# Reading a nanobody interface, mutation by mutation

The target is an RlpA-like double-psi beta-barrel domain-containing protein from Actinomycetes.

Target sequence: MKRLRTALPVTALTLAVVLGTAGPSNAATTYETEVTAFAAGDNDPVGGAIAYPGGAPRHSTAGGVGTYDDPITVAAYAPALPVGTRIYLSYVKKYFIMEDLCGACRDDWNGSGTRRVDIWIGYYEGTSAELCENRLTLASTSMVVDPDRGLPVDTTPLLGPNGCYL

Starting nanobody: ELQLVESGGGLVQAGGSLTVSCAASGRTFSIFYMAWSRQAPGKERELVAGIRFTGITTYADTVKGRFTISRDNAKNTLYLQMNSLKPEDTAMYYCAAVFPKYSYGLDGLRYWGQGTQVTVSG

Predicted complex (target, then binder):
């Protein structure tokens, strides 16, 4: 009488809960922010100089078309929005990159903890630019920080030959 | 350039009221952060009140509850309503402005009026 012993391997079913401490991730975070806008005529001196110039996707002067790979200049306060941070504003369907200083954004952050960003609208001066800045100004809107690629994009300029696009 | 001209200063009794005004011209008034500052004799200039293009207001602790800043964008005019005036409110009152991007503090305010004198007698 030979007893066949099938040794069942004791497979410990390790339910590995893979809590992925995934490597560096750009997990998107959504904030509410105040938005204002600026053009070349609002700077002192007049022009497109920025406080934090850089190489692509950043710029040497204010610019960008609002895509993920060529985001528009945004001015902010670095402790609230670090230099080189990409953001997405859904109300204008555009990507922006932090590369300029906003002193008013500092005052808002340090005063009440209010988030604010100031978005570049182009090399414009005078009334049509200033009226477009008013239309773009929001007391609160959704801002995605470190956004994914592939969000809806409209590259129509915020201000162009046909006026304010909003 | 934005031009600012204050008016409405004068002599007023302690406990009285006064409104000062600032007429703006040369630029689109509605985009600016607007402020009132004051300088008493022998004192440093200080911020009194500010109003953002959104209409949100701020006040110095020394004037909160007594002073009201307002703006009329259709008239390009900034106002300061001053109530319950005290002798220590005696100062030259300056209208000031800056583009939205720049600091609201005294060191960031870019455009200044010539001032209007407010004198509060006890």
């Amino acid at each position: 009488m030979k007893r066949l012993r099938t040794a069942l391997p004791v497979t410990a079913l390790t339910l590995a809960v893979v809590l992925g401490t995934a490597g560096p991730s750009n997990a998107a975070t959504t904030y509410e922010t105040e938005v204002t806008a600026f053009a070349a005529g609002d700077n002192d001196p007049v022009g497109g100089a920025i406080a934090y110039p850089g190489g692509a996707p950043r710029h040497s002067t204010a610019g960008g078309v609002g895509t993920y790979d060529d985001p528009i200049t945004v001015a902010a306060y670095a402790p609230a929005l670090p230099v080189g941070t990409r953001i997405y504003l859904s109300y204008v369907k555009k990507y922006f990159i932090m590369e300029d200083l906003c002193g008013a954004c500092r005052d808002d952050w340090n005063g009440s903890g209010t988030r604010r960003v100031d978005i570049w609208i182009g090399y414009y001066e005078g009334t049509s630019a200033e009226l477009c800045e008013n239309r773009l100004t929001l007391a609160s809107t959704s801002m995605v920080v470190d956004p994914d690629r592939g969000l809806p994009v409209d590259t129509t300029p915020l201000l162009g030959p046909n006026g304010c696009y909003l | 350039e934005l031009q600012l001209v204050e008016s409405g200063g004068g002599l007023v009794q302690a406990g009285g009221s006064l409104t000062v005004s600032c007429a703006a011209s040369g630029r689109t008034f509605s985009i600016f952060y607007m402020a009132w500052s004051r300088q008493a004799p022998g004192k440093e200039r200080e911020l009194v009140a500010g109003i953002r293009f959104t209409g949100i207001t701020t006040y110095a602790d020394t004037v909160k509850g007594r002073f009201t800043i307002s703006r009329d964008n259709a008239k390009n005019t900034l106002y300061l309503q001053m109530n319950s005036l005290k002798p220590e409110d005696t100062a030259m009152y300056y209208c000031a402005a800056v583009f939205p991007k720049y600091s609201y503090g005294l060191d960031g305010l870019r455009y200044w009026g010539q001032g209007t004198q407010v004198t509060v007698s006890g």

The target site is largely acidic. Its strands contribute E34, T36, F38, D100 and R116, its helices D42, D107, D108 and E130, and a loop N43 and D44. Numbering is sequential along each chain and follows no antibody scheme.

All structures and binding effects described here are computed predictions rather than measurements. Each candidate is compared with the template, the best design so far.

## R52->Y, S103->E

Q: How does the nanobody fare with tyrosine in CDR2 and glutamate in CDR3?

A: It is far less likely to bind, by the model. Binder R52 forms salt bridges with target E34 and D108, and binder S103 hydrogen-bonds to target D107. The candidate cannot be placed reliably. Removing a positive charge and adding a negative one probably suits this acidic patch poorly. The template stays.

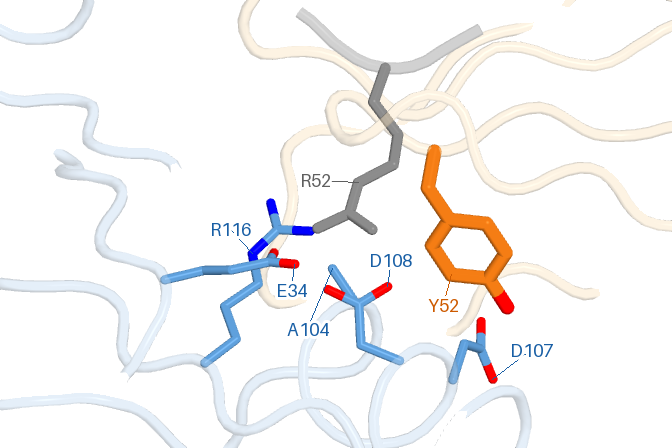
R52->Y near target E34, D108 and R116, with the old side chain gray, the new one orange and target residues blue. Here and below, any dashes link polar atoms that lie close in one sampled model; a bond that most other predictions lack is treated as absent in the text.

## F53->L, P100->G, G105->R

Q: What follows from leucine in CDR2, with glycine and arginine in CDR3?

A: Predicted affinity rises, and this becomes the template. Binder R105 rests against target D107, which glycine only grazed, although it also approaches the target's like-charged R106. Binder L53 gives up most of phenylalanine's contact with target T36 and T137. Binder G100 leaves target T36 but keeps the backbone hydrogen bond to target R116. The arginine may outweigh these losses, but its effect is not isolated.

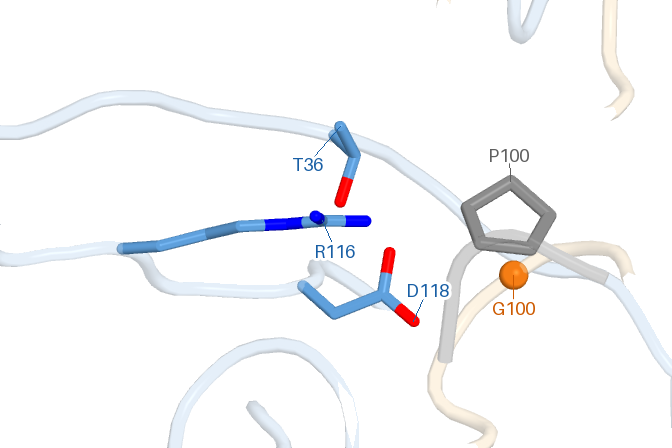
P100->G beside target T36, R116 and D118.

## Y104->F

Q: What happens when this CDR3 tyrosine loses its hydroxyl?

A: The mutation is predicted to destabilize the complex greatly, and is not kept. Binder Y104 lies against target A104 and D107, bonds to the latter through its backbone, and hydrogen-bonds to target D108. Phenylalanine yields no dependable binding geometry, suggesting that the ring needs a polar tip among these charged neighbours.

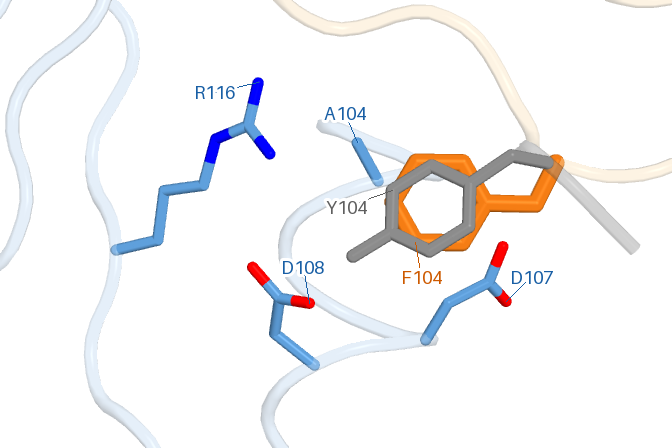
Y104->F beside target A104, D107, D108 and R116.

## I31->L, F53's replacement L53->W, G100->P

Q: How do leucine in CDR1, tryptophan in CDR2 and a return to proline in CDR3 compare?

A: Together they outperform the template in silico and are carried forward. Where leucine only brushed target T137, binder W53 covers target T36, R116 and T137 and hydrogen-bonds to target E34. Binder P100 regains target T36, and binder L31 reaches target E133 as well as E130. Fuller coverage of the strands plausibly helps, though no single mutation can take the credit.

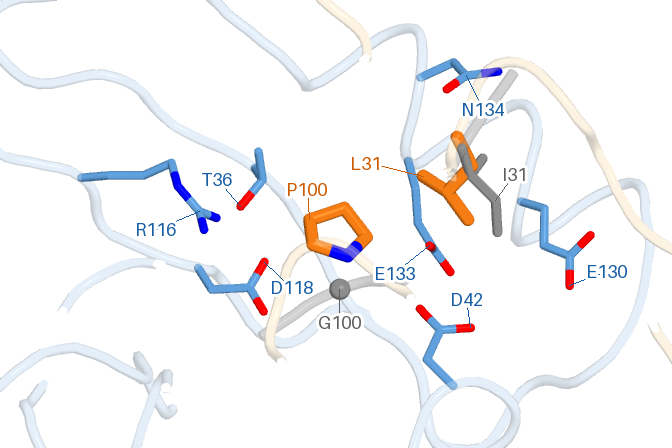
I31->L and G100->P with target T36, R116, E130 and E133.

## T28->H, L31->N, Y102->L

Q: What comes of histidine and asparagine in CDR1, plus leucine in CDR3?

A: Predicted affinity falls steeply, so the template stands. Binder T28 holds target E130 through backbone and side-chain hydrogen bonds, whereas histidine only skims it. Binder N31 also leaves that glutamate, bonding to target E133. Binder L102 trades tyrosine's bonds to target N43 and D44 for a backbone bond to target A104. The new contacts apparently fail to replace the old.

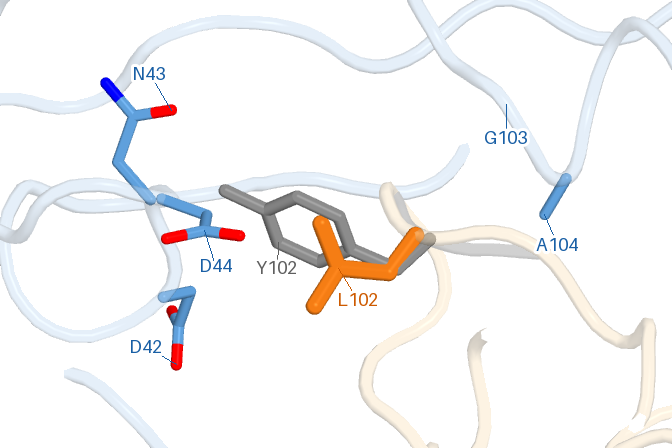
Y102->L near target N43, D44 and A104.

## W53->N, Y104->R, R110->Q

Q: What if two aromatic residues become asparagine and arginine, and a CDR3 arginine becomes glutamine?

A: The candidate is much less likely to bind, by the model, and is set aside. It removes the tryptophan covering the target's strands, the tyrosine against target A104, and the arginine paired with target D44. With no trustworthy structure, any of these losses could be responsible.

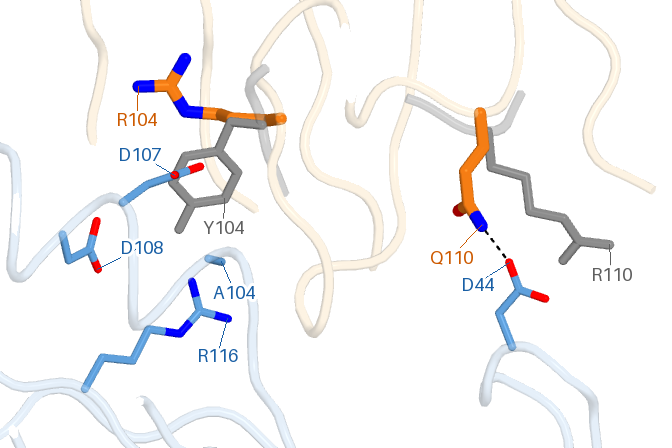
Y104->R and R110->Q with target D44, A104, D107 and R116.

## L31->P

Q: How does proline fare at this CDR1 position?

A: It is predicted to weaken binding greatly, so leucine stays. Proline still touches target E130 but no longer reaches target E133. That small difference hardly explains the result. Proline's constrained backbone and missing amide hydrogen may disturb the loop.

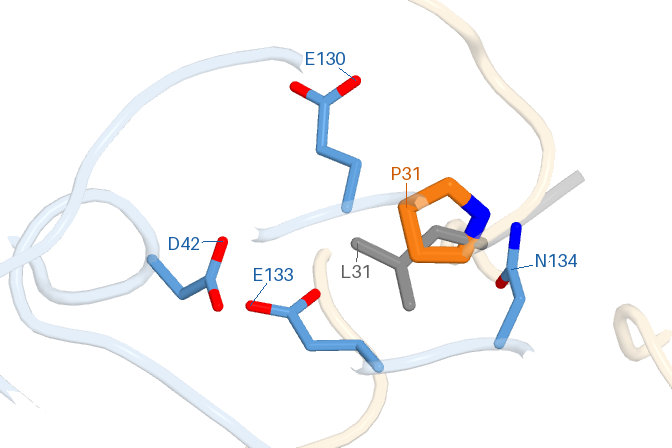
L31->P near target E130, E133 and N134.

## F99->H, K101->A, Y102->T

Q: What is the effect of three smaller side chains in CDR3?

A: The candidate underperforms severely in silico and is dropped. In the template, F99 rests on target D42, and Y102 bonds to target N43 and D44. Binder K101 lies along target F38, hydrogen-bonds to target N43 and forms a salt bridge with target D100. The candidate has no reliable placement, plausibly because so much of this network is removed at once.

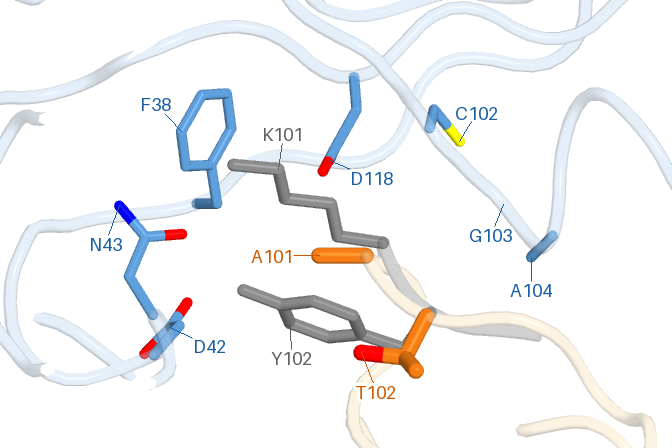
K101->A and Y102->T, laid onto the template's pose, near target F38, D42, N43 and A104.

## R27->M

Q: What does a long, neutral side chain do in place of this CDR1 arginine?

A: Predicted affinity falls, and arginine is retained. Methionine makes contact with target E130 but cannot reproduce arginine's salt bridge to it. The charge therefore seems to add something that contact alone does not.

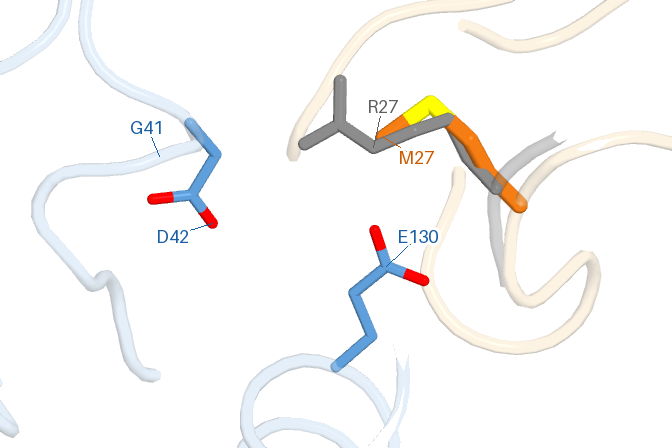
R27->M near target G41, D42 and E130.

## L31->I

Q: How does returning this CDR1 position to isoleucine compare?

A: It is predicted to stabilize the complex, giving a new template. Isoleucine keeps target E130 and loses target E133, just as proline did, so the contacts do not explain the gain. Its branching may suit the loop's shape. The result also suggests that the earlier gain accompanying I31->L came from binder W53, P100 or both.

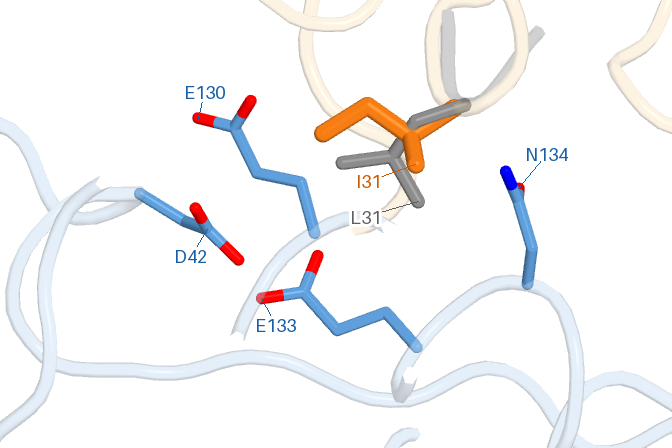
L31->I near target E130, E133 and N134.

## K101->R

Q: What happens when one positive side chain replaces another in CDR3?

A: Predicted affinity drops sharply, and lysine stays. Arginine preserves lysine's contacts, including the salt bridge to target D100, and adds others with target D118 and L101. Elsewhere, however, binder W53 loses its bond to target E34, and binder Y102 and Y104 lose some packing. The bulkier group may shift the surrounding interface, despite gaining contacts of its own.

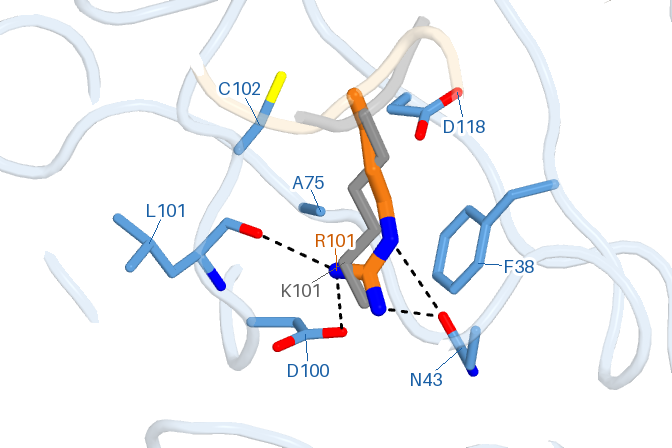
K101->R among target F38, N43, D100, L101 and D118.

## K101->H

Q: How does histidine fare at the same position?

A: It is predicted to weaken binding substantially, leaving the template unchanged. Histidine hydrogen-bonds to target N43, D100 and D118, but the salt bridge disappears, as do binder Y102's bonds to target N43 and D44. Taken with the arginine result, this suggests that the position needs both lysine's charge and its slender shape.

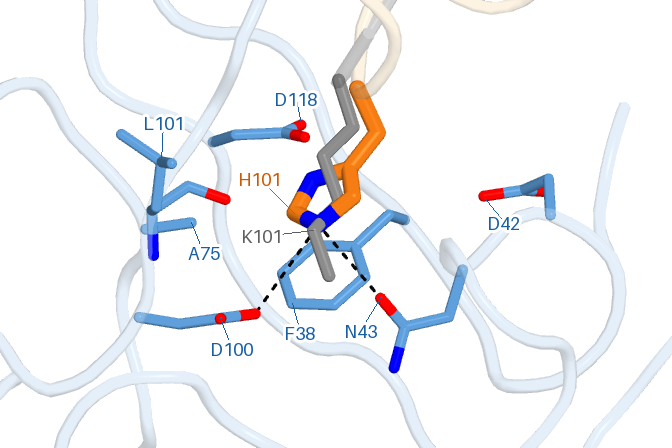
K101->H among target F38, N43, D100 and D118.

## P100->G, Y104->N, R110->Q

Q: What results from glycine and two amide side chains in CDR3?

A: The candidate is far less likely to bind, by the model, and is not kept. The mutations remove the proline ring on target T36, the tyrosine ring on target A104, D107 and D108, and the charge facing target D44. No convincing complex emerges. Glycine appeared in an earlier improvement, so suspicion falls more on the other mutations, especially at the sensitive binder position 104.

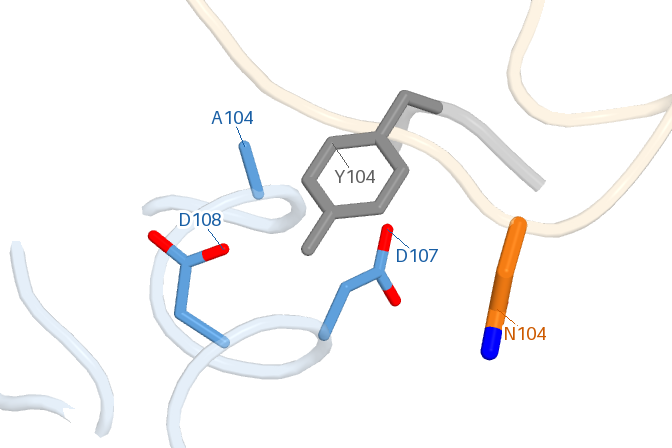
Y104->N, laid onto the template's pose, beside target A104, D107 and D108.

## F99->S

Q: What if this CDR3 ring becomes a small polar group?

A: The mutation is predicted to destabilize the complex strongly, so the template holds. Phenylalanine sits against target D42, which serine scarcely reaches, and binder K101 loses its backbone bond to target A104. Nonpolar bulk here probably fills space and supports the loop.

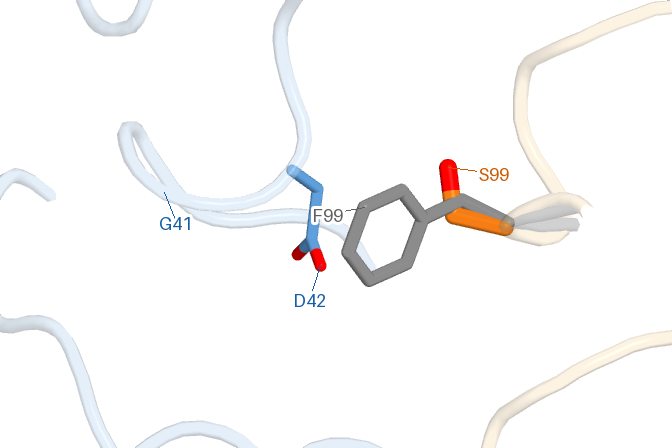
F99->S beside target G41 and D42.

## F99->L, R105->K

Q: How does leucine fare there, paired with lysine farther along CDR3?

A: The pair is predicted to strengthen binding and is carried forward. Binder L99 maintains the contact with target D42, and binder K105 the one with target D107. Elsewhere, packing appears against target E130, N134 and A139, while binder Y102 lets go of target N43. Neither mutation is isolated, but position 99 apparently does not require an aromatic ring.

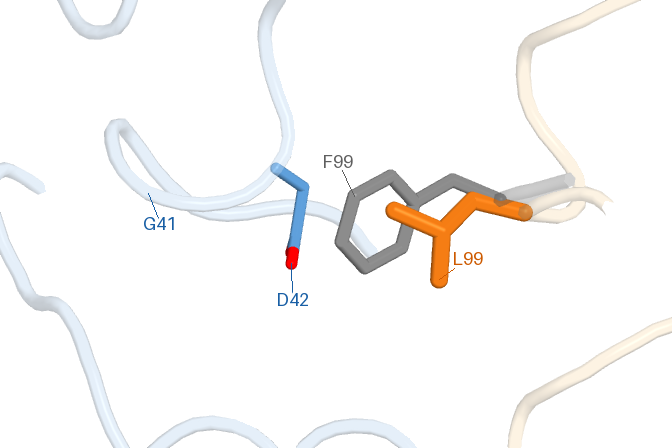
F99->L beside target G41 and D42.

## The resulting design

This last candidate is the best overall. It carries F53->W, F99->L and G105->K relative to the start, far outperforms it in silico, and has a confidently predicted interface.

Final nanobody: ELQLVESGGGLVQAGGSLTVSCAASGRTFSIFYMAWSRQAPGKERELVAGIRWTGITTYADTVKGRFTISRDNAKNTLYLQMNSLKPEDTAMYYCAAVLPKYSYKLDGLRYWGQGTQVTVSG

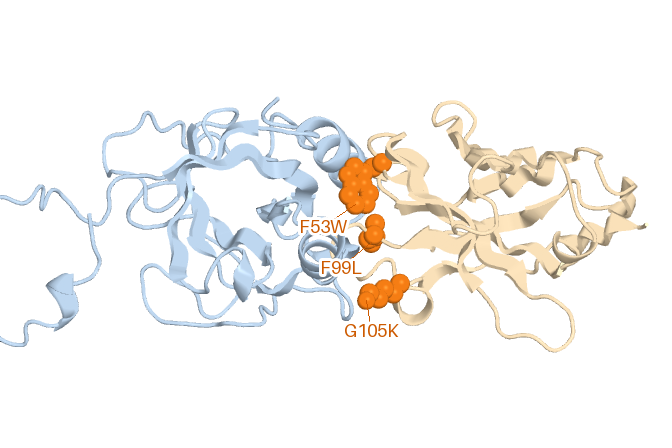
The final complex, with the target pale blue, the binder pale orange and the side chains that differ from the start as orange spheres.

## What this target wants

The predictions favor positive side chains facing the target's acids: binder R27 at target D42 and E130, binder R52 at target E34 and D108, binder K101 at target D100, and binder R110 at target D44.

Single mutations give the clearest preferences in the binder: lysine at 101, tyrosine at 104, isoleucine at 31, arginine at 27 and nonpolar bulk at 99. Why tyrosine is preferred remains uncertain, since its hydroxyl makes no bond to the target in the final model. Binder T28, W53, P100, Y102, S103 and K105 are supported only by contacts and combined mutations, as are R52 and R110.

The predictions disfavor proline at binder position 31, serine at 99, and removing positive charges that pair with the target's acids. They also argue against assuming that a similar side chain will do, since K101->R and Y104->F both carry large predicted costs.